# Editing a minibinder against an Achromobacter SPOR domain-containing protein

The target is a SPOR domain-containing protein from Achromobacter.

Target sequence: ALALLEGRNAPASAPKPDTPKPAASKGNFVLQIAAYTTSEDAQSRRGKLHQAGVTNAFVEQATINGKQQYRLRVGPFPSREAAQAAQARLRTLGYDNGFIAVQ

Starting binder: SDEQERINVLSNGDELVKLLRRAIRARDKAGIRIELSYVRNLMRRMRARAAGDAAINKYLAIFTYLEREAERVLRQ

Folding the sequences together gives this model.
Amino acid sequence: ALALLEGRNAPASAPKPDTPKPAASKGNFVLQIAAYTTSEDAQSRRGKLHQAGVTNAFVEQATINGKQQYRLRVGPFPSREAAQAAQARLRTLGYDNGFIAVQ
Amino acid sequence: SDEQERINVLSNGDELVKLLRRAIRARDKAGIRIELSYVRNLMRRMRARAAGDAAINKYLAIFTYLEREAERVLRQ
């Protein structure tokens, strides 16, 4: 009975994880760990992160140099120290591209 | 892969230009130091694959300028 019936011209986004983060004006930290050119690749990698216990991974769409990208991000974290600890853990899983952004 | 790394550095570059510019405009020295550490690592990665890549060289030029501006603010 969720918004799967809605036909808003796109896959129902009603259960978008983490995309609406309106609570943070400052002090919310996210890790960007990779970018992909297709949503399928980004969601596949998000799924592998979820299987490995990184359940706060989410995909965010962006346009970079005129091209669509799908950013794989992890968060939000309540502090930079928490984000740094997560970054270290993600490096052991092969993600050493990351940087911490404040939203 | 080499193509995956290119995608990553371009995506990182797009975001870090915005973050560093914001910190410079705000005269946020602590923020500048944080963003500069990421920018410097990114510049190293970009230089490793800059030959023949106009988009990467564009970001390198922007970051060279922003690094100088950031250092100027940090000295004040």

All structures are computed, and each outcome comes from comparing predicted interfaces rather than from measurement.

## Ile34 to Asp, Tyr38 to Ile

There is reason to expect that these two binder edits make binding far weaker. Originally, Ile34 rests against the target's Arg80, while Tyr38 covers the target's Phe99 and Ile100 and hydrogen-bonds to the latter's backbone. The mutant cannot be placed reliably, perhaps because it gives up both nonpolar surface and the tyrosine hydroxyl. The starting binder remains the reference, the best design so far; edits carry forward only when they improve on it.

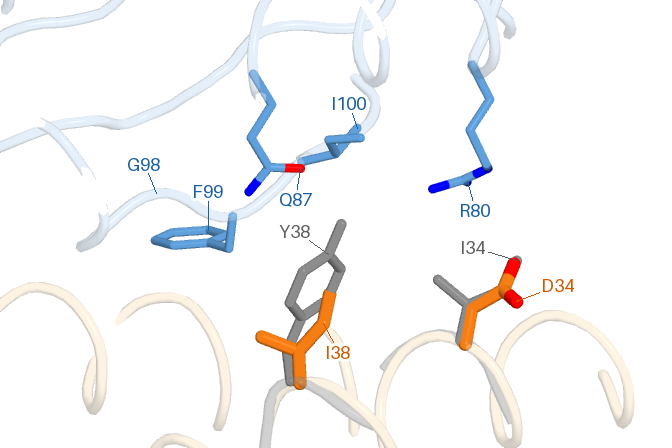
Ile34 to Asp and Tyr38 to Ile on the reference pose, with old side chains gray, new ones orange and target residues, including Arg80, Phe99 and Ile100, blue. The close-ups each come from a single predicted structure, whose polar contacts are dashed; the text counts only contacts that most of the models share.

## Ser11 to Asp, Ile34 to Asp, Tyr38 to Asn

Due to these edits, the predicted interaction is severely undermined. The binder's Ser11 hydrogen-bonds to the target's Gln32, Gln69 and Arg71, a polar cluster that may not accommodate aspartate. No convincing complex forms, but the changes at 34 and 38 could equally be responsible.

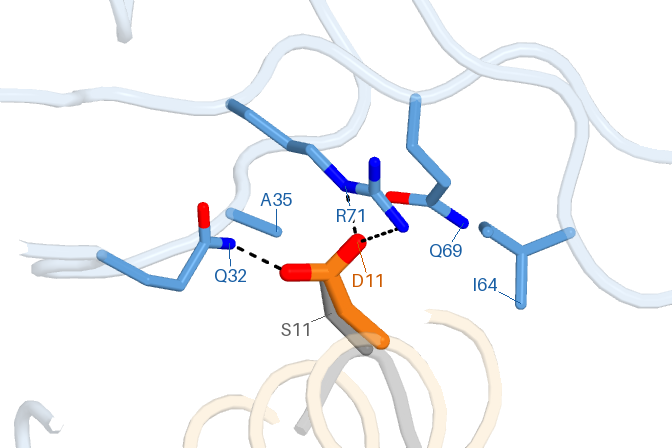
Ser11 to Asp near target Gln32, Gln69 and Arg71.

## Gln4 to Leu, Ala51 to Val

In this mutant, the modelled bond with the target is about as strong as in the reference. Leu4 still touches the target's Tyr36 but lacks glutamine's hydrogen bond to the target's Ala35 backbone, so that bond seems dispensable. Binder position 51 makes no lasting contact either way. Neither edit is kept.

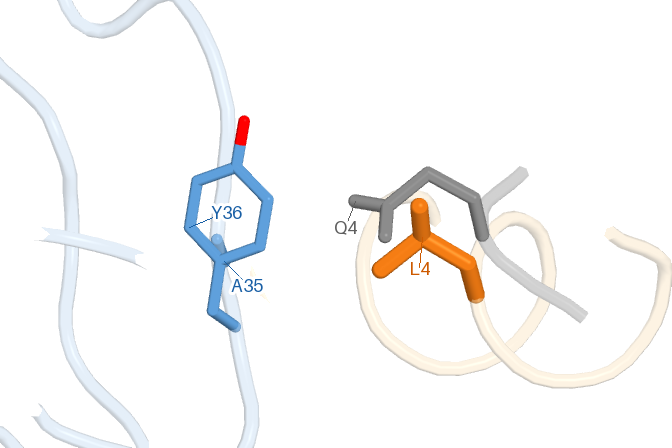
Gln4 to Leu beside target Ala35 and Tyr36.

## Glu15 to Lys

Glu15 to Lys is predicted to weaken binding greatly. From the binder's first helix, Glu15 forms salt bridges with the target's Arg71 and Arg73. Lysine would face both arginines with a like charge, which probably explains why no dependable pose emerges.

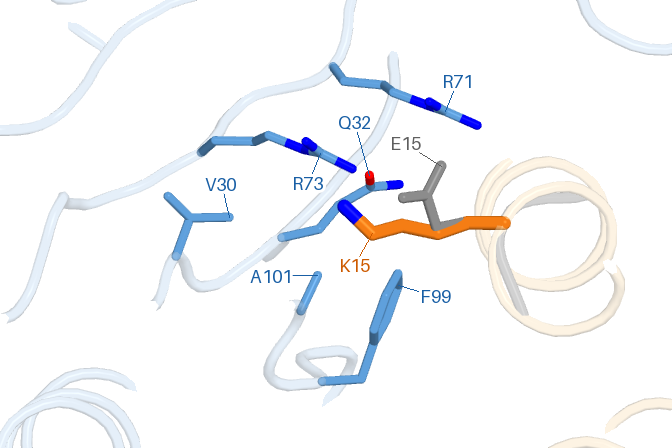
Glu15 to Lys on the reference pose, with target Arg71, Arg73 and Phe99.

## Ile34 to Phe

Against the target, the Ile34 to Phe mutant is expected to perform better than the reference. On the binder's second helix, isoleucine reaches only the target's Arg80, whereas phenylalanine also meets its Gln84 and Ile100. The larger ring plausibly buries more of this patch. This mutant becomes the reference.

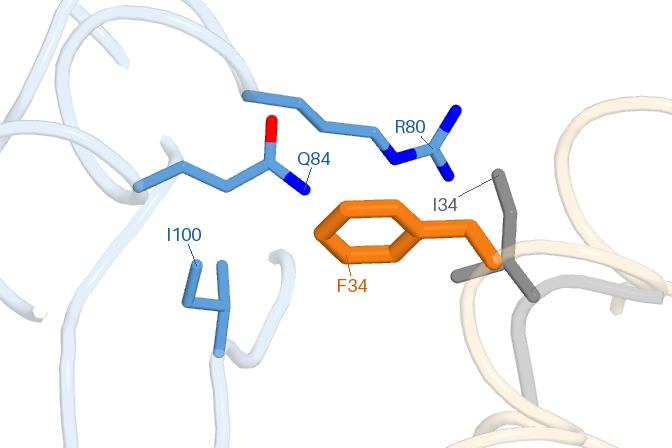
Ile34 to Phe among target Arg80, Gln84 and Ile100.

## Leu16 to Trp

Leu16 to Trp can be expected to make binding much weaker. The binder's leucine lies against the target's Phe99, and with tryptophan the complex becomes uncertain. The bulky indole may have no room here.

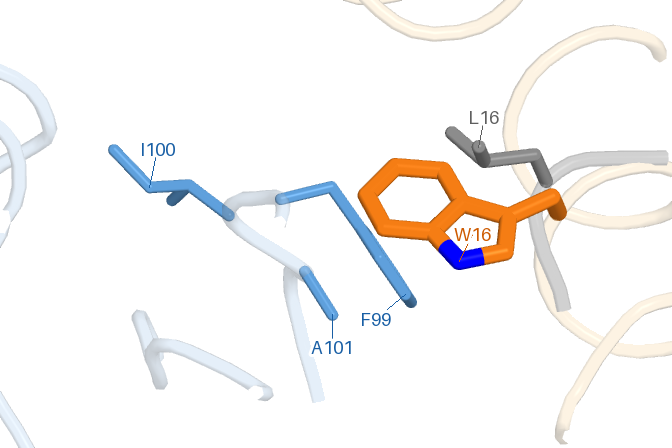
Leu16 to Trp on the reference pose, with target Phe99, Ile100 and Ala101.

## Ile7 to Val, Ala55 to Ile

Due to this pair of edits, the computed interaction is reinforced. Val7 keeps isoleucine's contacts with the target's Ala35 and Thr37 and adds Tyr36 between them. Position 55, on the third helix, only grazes the target's Asn65 before and after, though the binder's Tyr59 now settles against that residue. Neither edit is isolated, and both enter the reference.

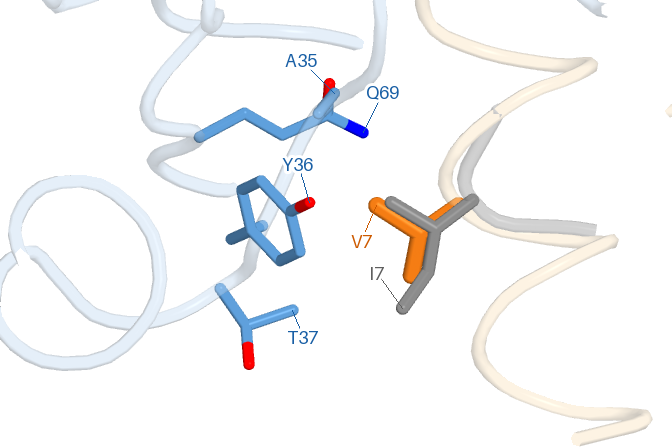
Ile7 to Val beside target Ala35, Tyr36 and Thr37.

## Gln4 to Leu, Leu19 to Val

In this mutant, the predicted bond is far weaker than in the reference. The binder's Leu19 spans the target's Phe99 and Ala101, and the mutant finds no reliable placement. Since Gln4 to Leu is tolerated in the starting binder, valine's shorter reach is the likelier cause.

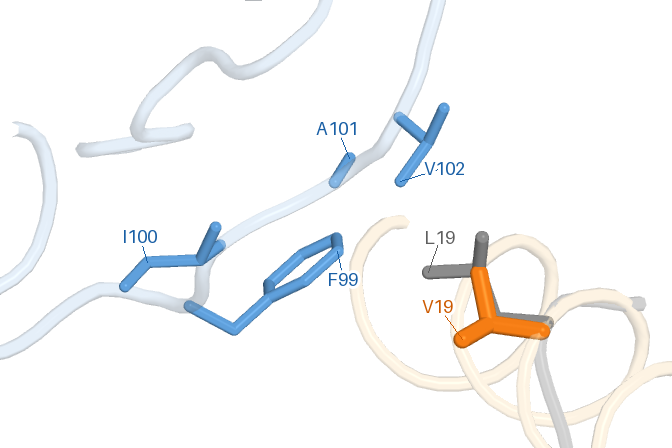
Leu19 to Val near target Phe99 and Ala101.

## Gln4 to Ile, Leu19 to Trp, Gly31 to Tyr

Together, these edits sharply weaken predicted binding. Tryptophan may crowd the target's Phe99 and Ala101 where leucine fits, and tyrosine adds bulk where Gly31 just brushes the target's Arg80. Ile4 also lacks glutamine's hydrogen-bonding amide. Without a trustworthy structure, the cause remains open.

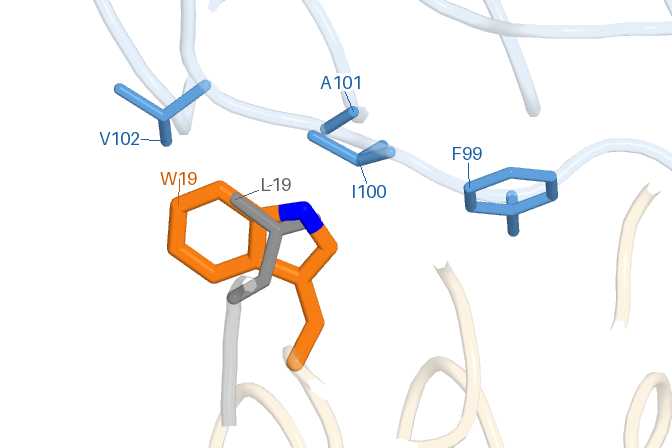
Leu19 to Trp near target Phe99, Ala101 and Val102.

## Gly31 to Glu, Glu35 to Trp

This mutant is predicted to perform far worse than the reference. Both positions start at the interface's fringe; Glu31 gains a salt bridge to the target's Arg80, and Trp35 meets its Ile100 and Val102. However, the binder's Leu19 leaves target Phe99, and its Arg22 loses a hydrogen bond to the target's Val102 backbone. The new contacts may come at the cost of unseating the first helix.

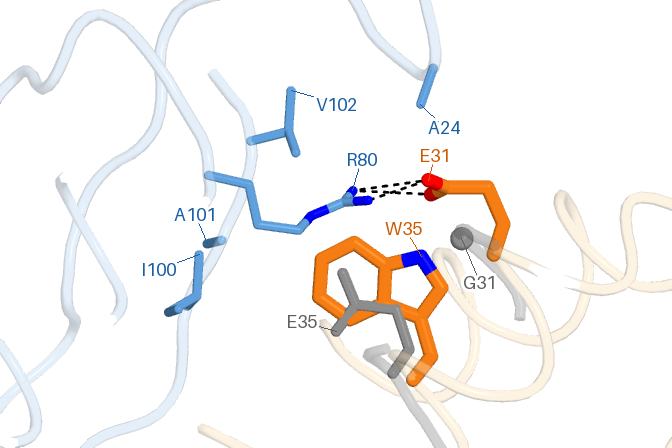
Gly31 to Glu and Glu35 to Trp, with target Arg80, Ile100 and Val102.

## Val7 to Lys, Arg45 to Gln

There is reason to expect much weaker binding from these edits. Lysine brings a long, charged chain to where Val7 nestles against the target's Ala35, Tyr36 and Thr37, and no credible pose results. The binder's Arg45 only skims target Asn97, but its replacement may contribute too.

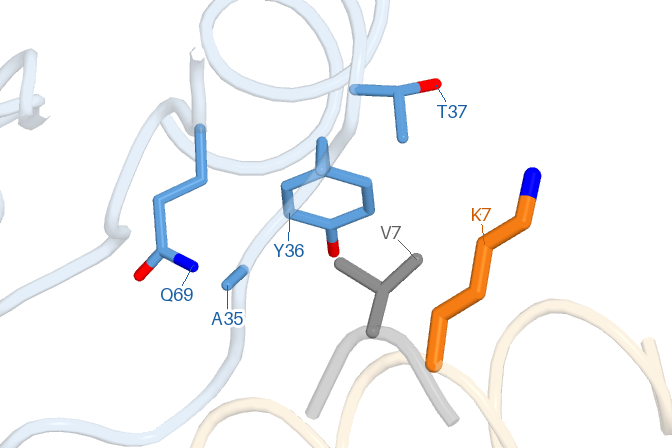
Val7 to Lys beside target Ala35, Tyr36 and Thr37.

## Asn12 to Asp, Leu19 to Glu, Ala50 to Arg

With these edits, the modelled interaction is badly undermined. Asp12 stays on the target's Phe99, trading a hydrogen bond to the target's Asn97 backbone for one to its Gln32. Glu19 loses leucine's packing against target Phe99 and Ala101, while position 50 stays out of contact. A charge on that nonpolar patch is a plausible cause.

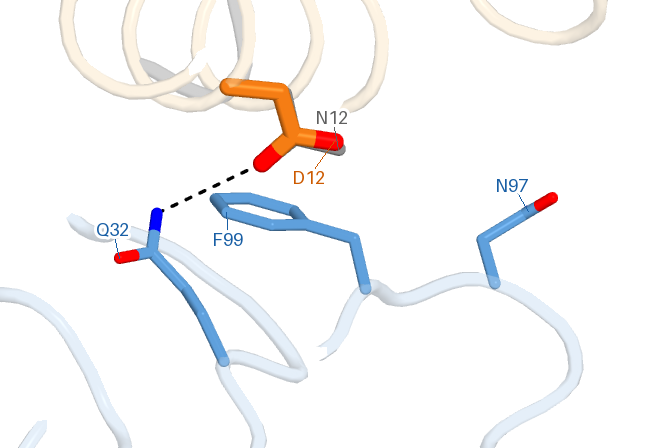
Asn12 to Asp among target Gln32, Asn97 and Phe99.

## Phe34 to Asp

In the Phe34 to Asp mutant, the computed bond is weaker than in the reference. The binder's Asp34 and Glu35 both gain salt bridges to the target's Arg80, but the ring's contacts with target Gln84 and Ile100 disappear. Here, nonpolar coverage appears to be worth more than charge pairing.

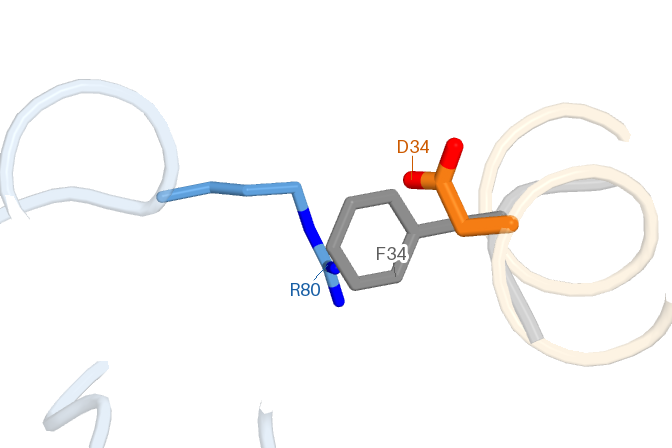
Phe34 to Asp beside target Arg80, with the reference laid onto the mutant's pose.

## Asn8 to Ala, Tyr38 to Ala

These two truncations are predicted to weaken binding drastically. The binder's Asn8 hydrogen-bonds to the target's Ala35 backbone; Tyr38 bonds to target Gln87 and lies against its Phe99 and Ile100. Alanine offers neither polar groups nor reach, and either loss could explain the poorly defined complex.

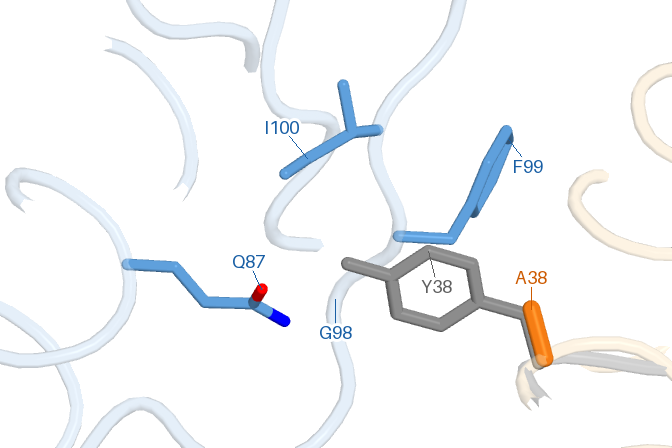
Tyr38 to Ala on the reference pose, with target Gln87, Phe99 and Ile100.

## Asn12 to Ala, Phe34 to Ile, Glu35 to Val

This mutant is expected to perform on par with the reference. Ala12 retains contact with target Phe99 but drops the hydrogen bond to target Asn97, which gains one from the binder's Asn41. Ile34 reaches only target Arg80, and Val35 has no steady partner. The contacts, mostly losses, do not explain the tie. The reference stands.

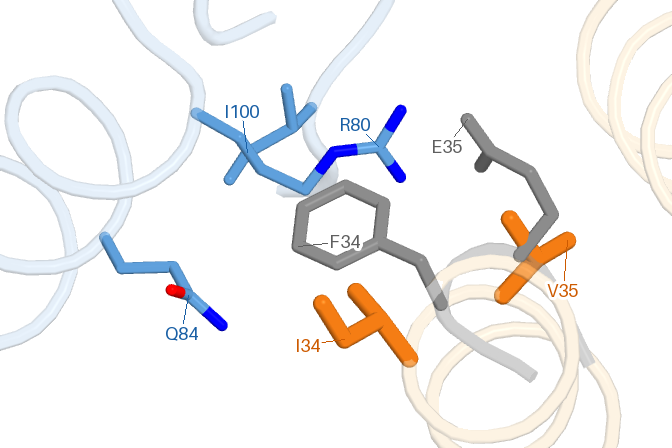
Phe34 to Ile and Glu35 to Val, with target Arg80, Gln84 and Ile100.

## Asn12 to Ala, Phe34 to Met, Asn57 to Gln

There is reason to expect that these edits make binding stronger. Again Ala12 sits on target Phe99 and the binder's Asn41 bonds to target Asn97. Met34 gives up the target's Gln84 but holds its Arg80 and Ile100, and the binder's Leu19 extends to target Val102. Position 57 remains outside the interface. Flexible methionine may help the helices settle, though no edit can be credited alone. All three join the reference.

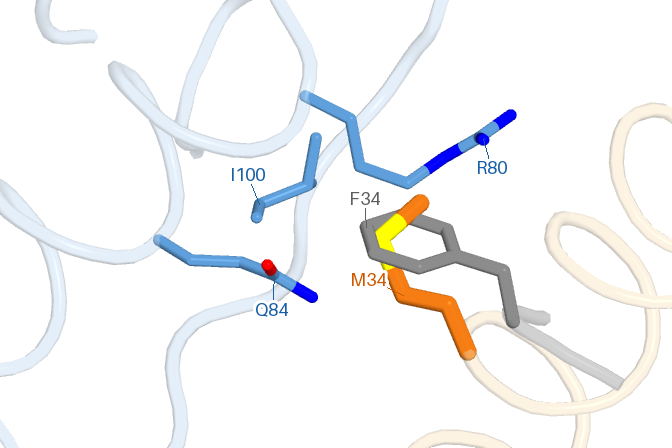
Phe34 to Met among target Arg80, Gln84 and Ile100.

## Ser11 to Lys

Due to Ser11 to Lys, the predicted interaction is heavily undermined. Serine's hydrogen bonds to the target's Gln32 and Gln69 vanish, and the binder docks differently, leaving Lys11 near the target's likewise positive Arg91. The original site probably cannot accept a long cation.

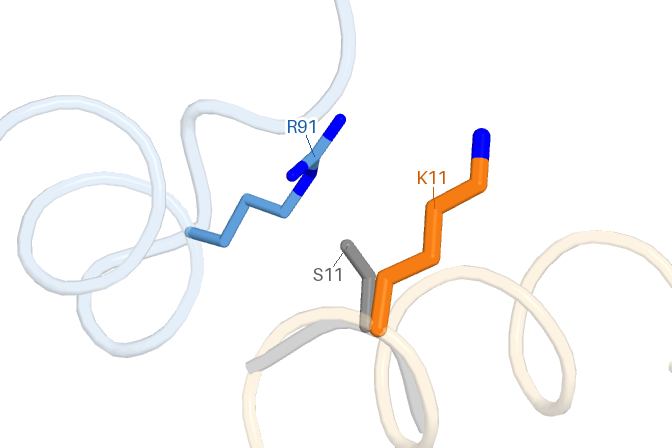
Ser11 to Lys near target Arg91, with the reference laid onto the mutant's pose.

## Ala12 to Ile, Asp14 to Leu, Tyr38 to Asn

These edits greatly weaken modelled binding. In the reference, Ala12 touches the target's Phe99 and Asp14 its Ile64; the mutant has no dependable pose. Isoleucine may crowd Phe99, and asparagine is probably too short to reach target Gln87 and Ile100 as tyrosine does.

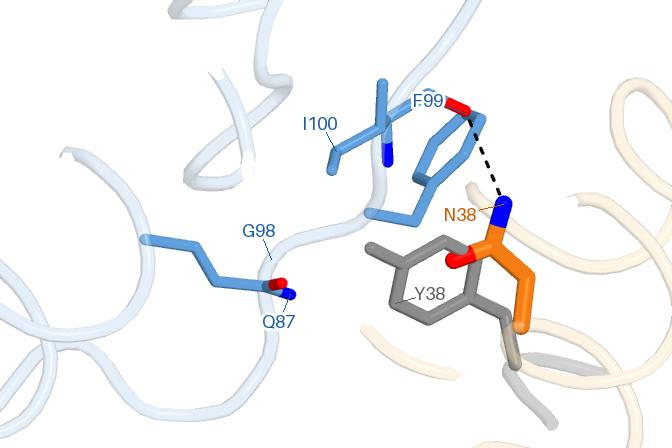
Tyr38 to Asn near target Gln87, Phe99 and Ile100.

## Val7 to Leu, Arg45 to Glu

This mutant is predicted to perform far worse than the reference. Leu7 still meets the target's Ala35, Tyr36 and Thr37 but loses valine's packing and backbone hydrogen bond with target Gln69. Glu45 gives up arginine's contact with target Asn97, which also loses its bond to the binder's Asn41. Either edit could be responsible, and neither is kept.

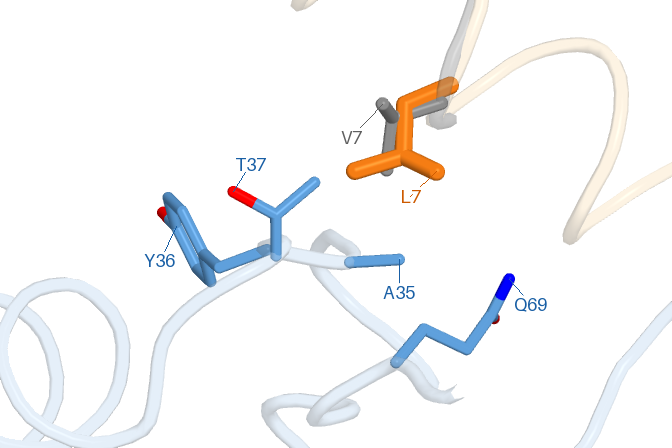
Val7 to Leu beside target Ala35, Tyr36, Thr37 and Gln69.

## What this target wants

The best design carries Ile7 to Val, Asn12 to Ala, Ile34 to Met, Ala55 to Ile and Asn57 to Gln, and is predicted to bind far better than the starting binder.

Final binder: SDEQERVNVLSAGDELVKLLRRAIRARDKAGIRMELSYVRNLMRRMRARAAGDAIIQKYLAIFTYLEREAERVLRQ

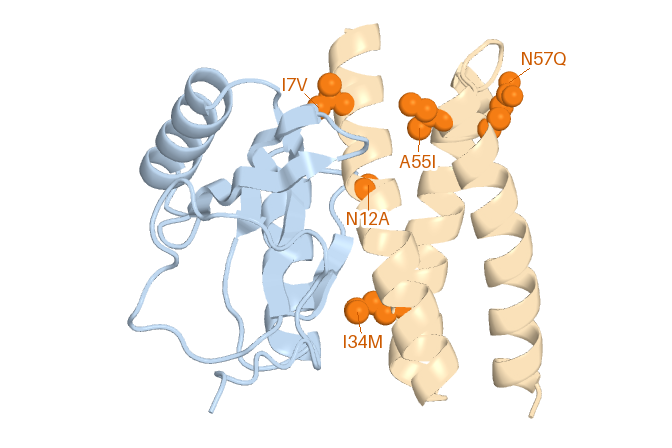
The final complex, with the target pale blue, the binder pale orange and side chains that differ from the start as orange spheres.

The predictions favor a closely fitted nonpolar cover for the target strand from Phe99 to Val102. The binder supplies it with alanine at 12, leucines at 16 and 19, and tyrosine at 38, although 19 and 38 are only ever edited alongside other positions. At 34, methionine or phenylalanine links the target's Arg80 and Ile100.

Beside this patch, they favor glutamate at binder position 15, facing the target's Arg71 and Arg73, and a small polar serine at 11, bonded to its Gln32 and Gln69. Compact valine suits position 7, against the target's Ala35 through Thr37.

They argue against lysine at 11 or 15, tryptophan at 16 and aspartate at 34, and, less conclusively, against replacing Leu19 or Tyr38. New salt bridges to the target's Arg80 appear to be a poor trade when they cost packing on the strand.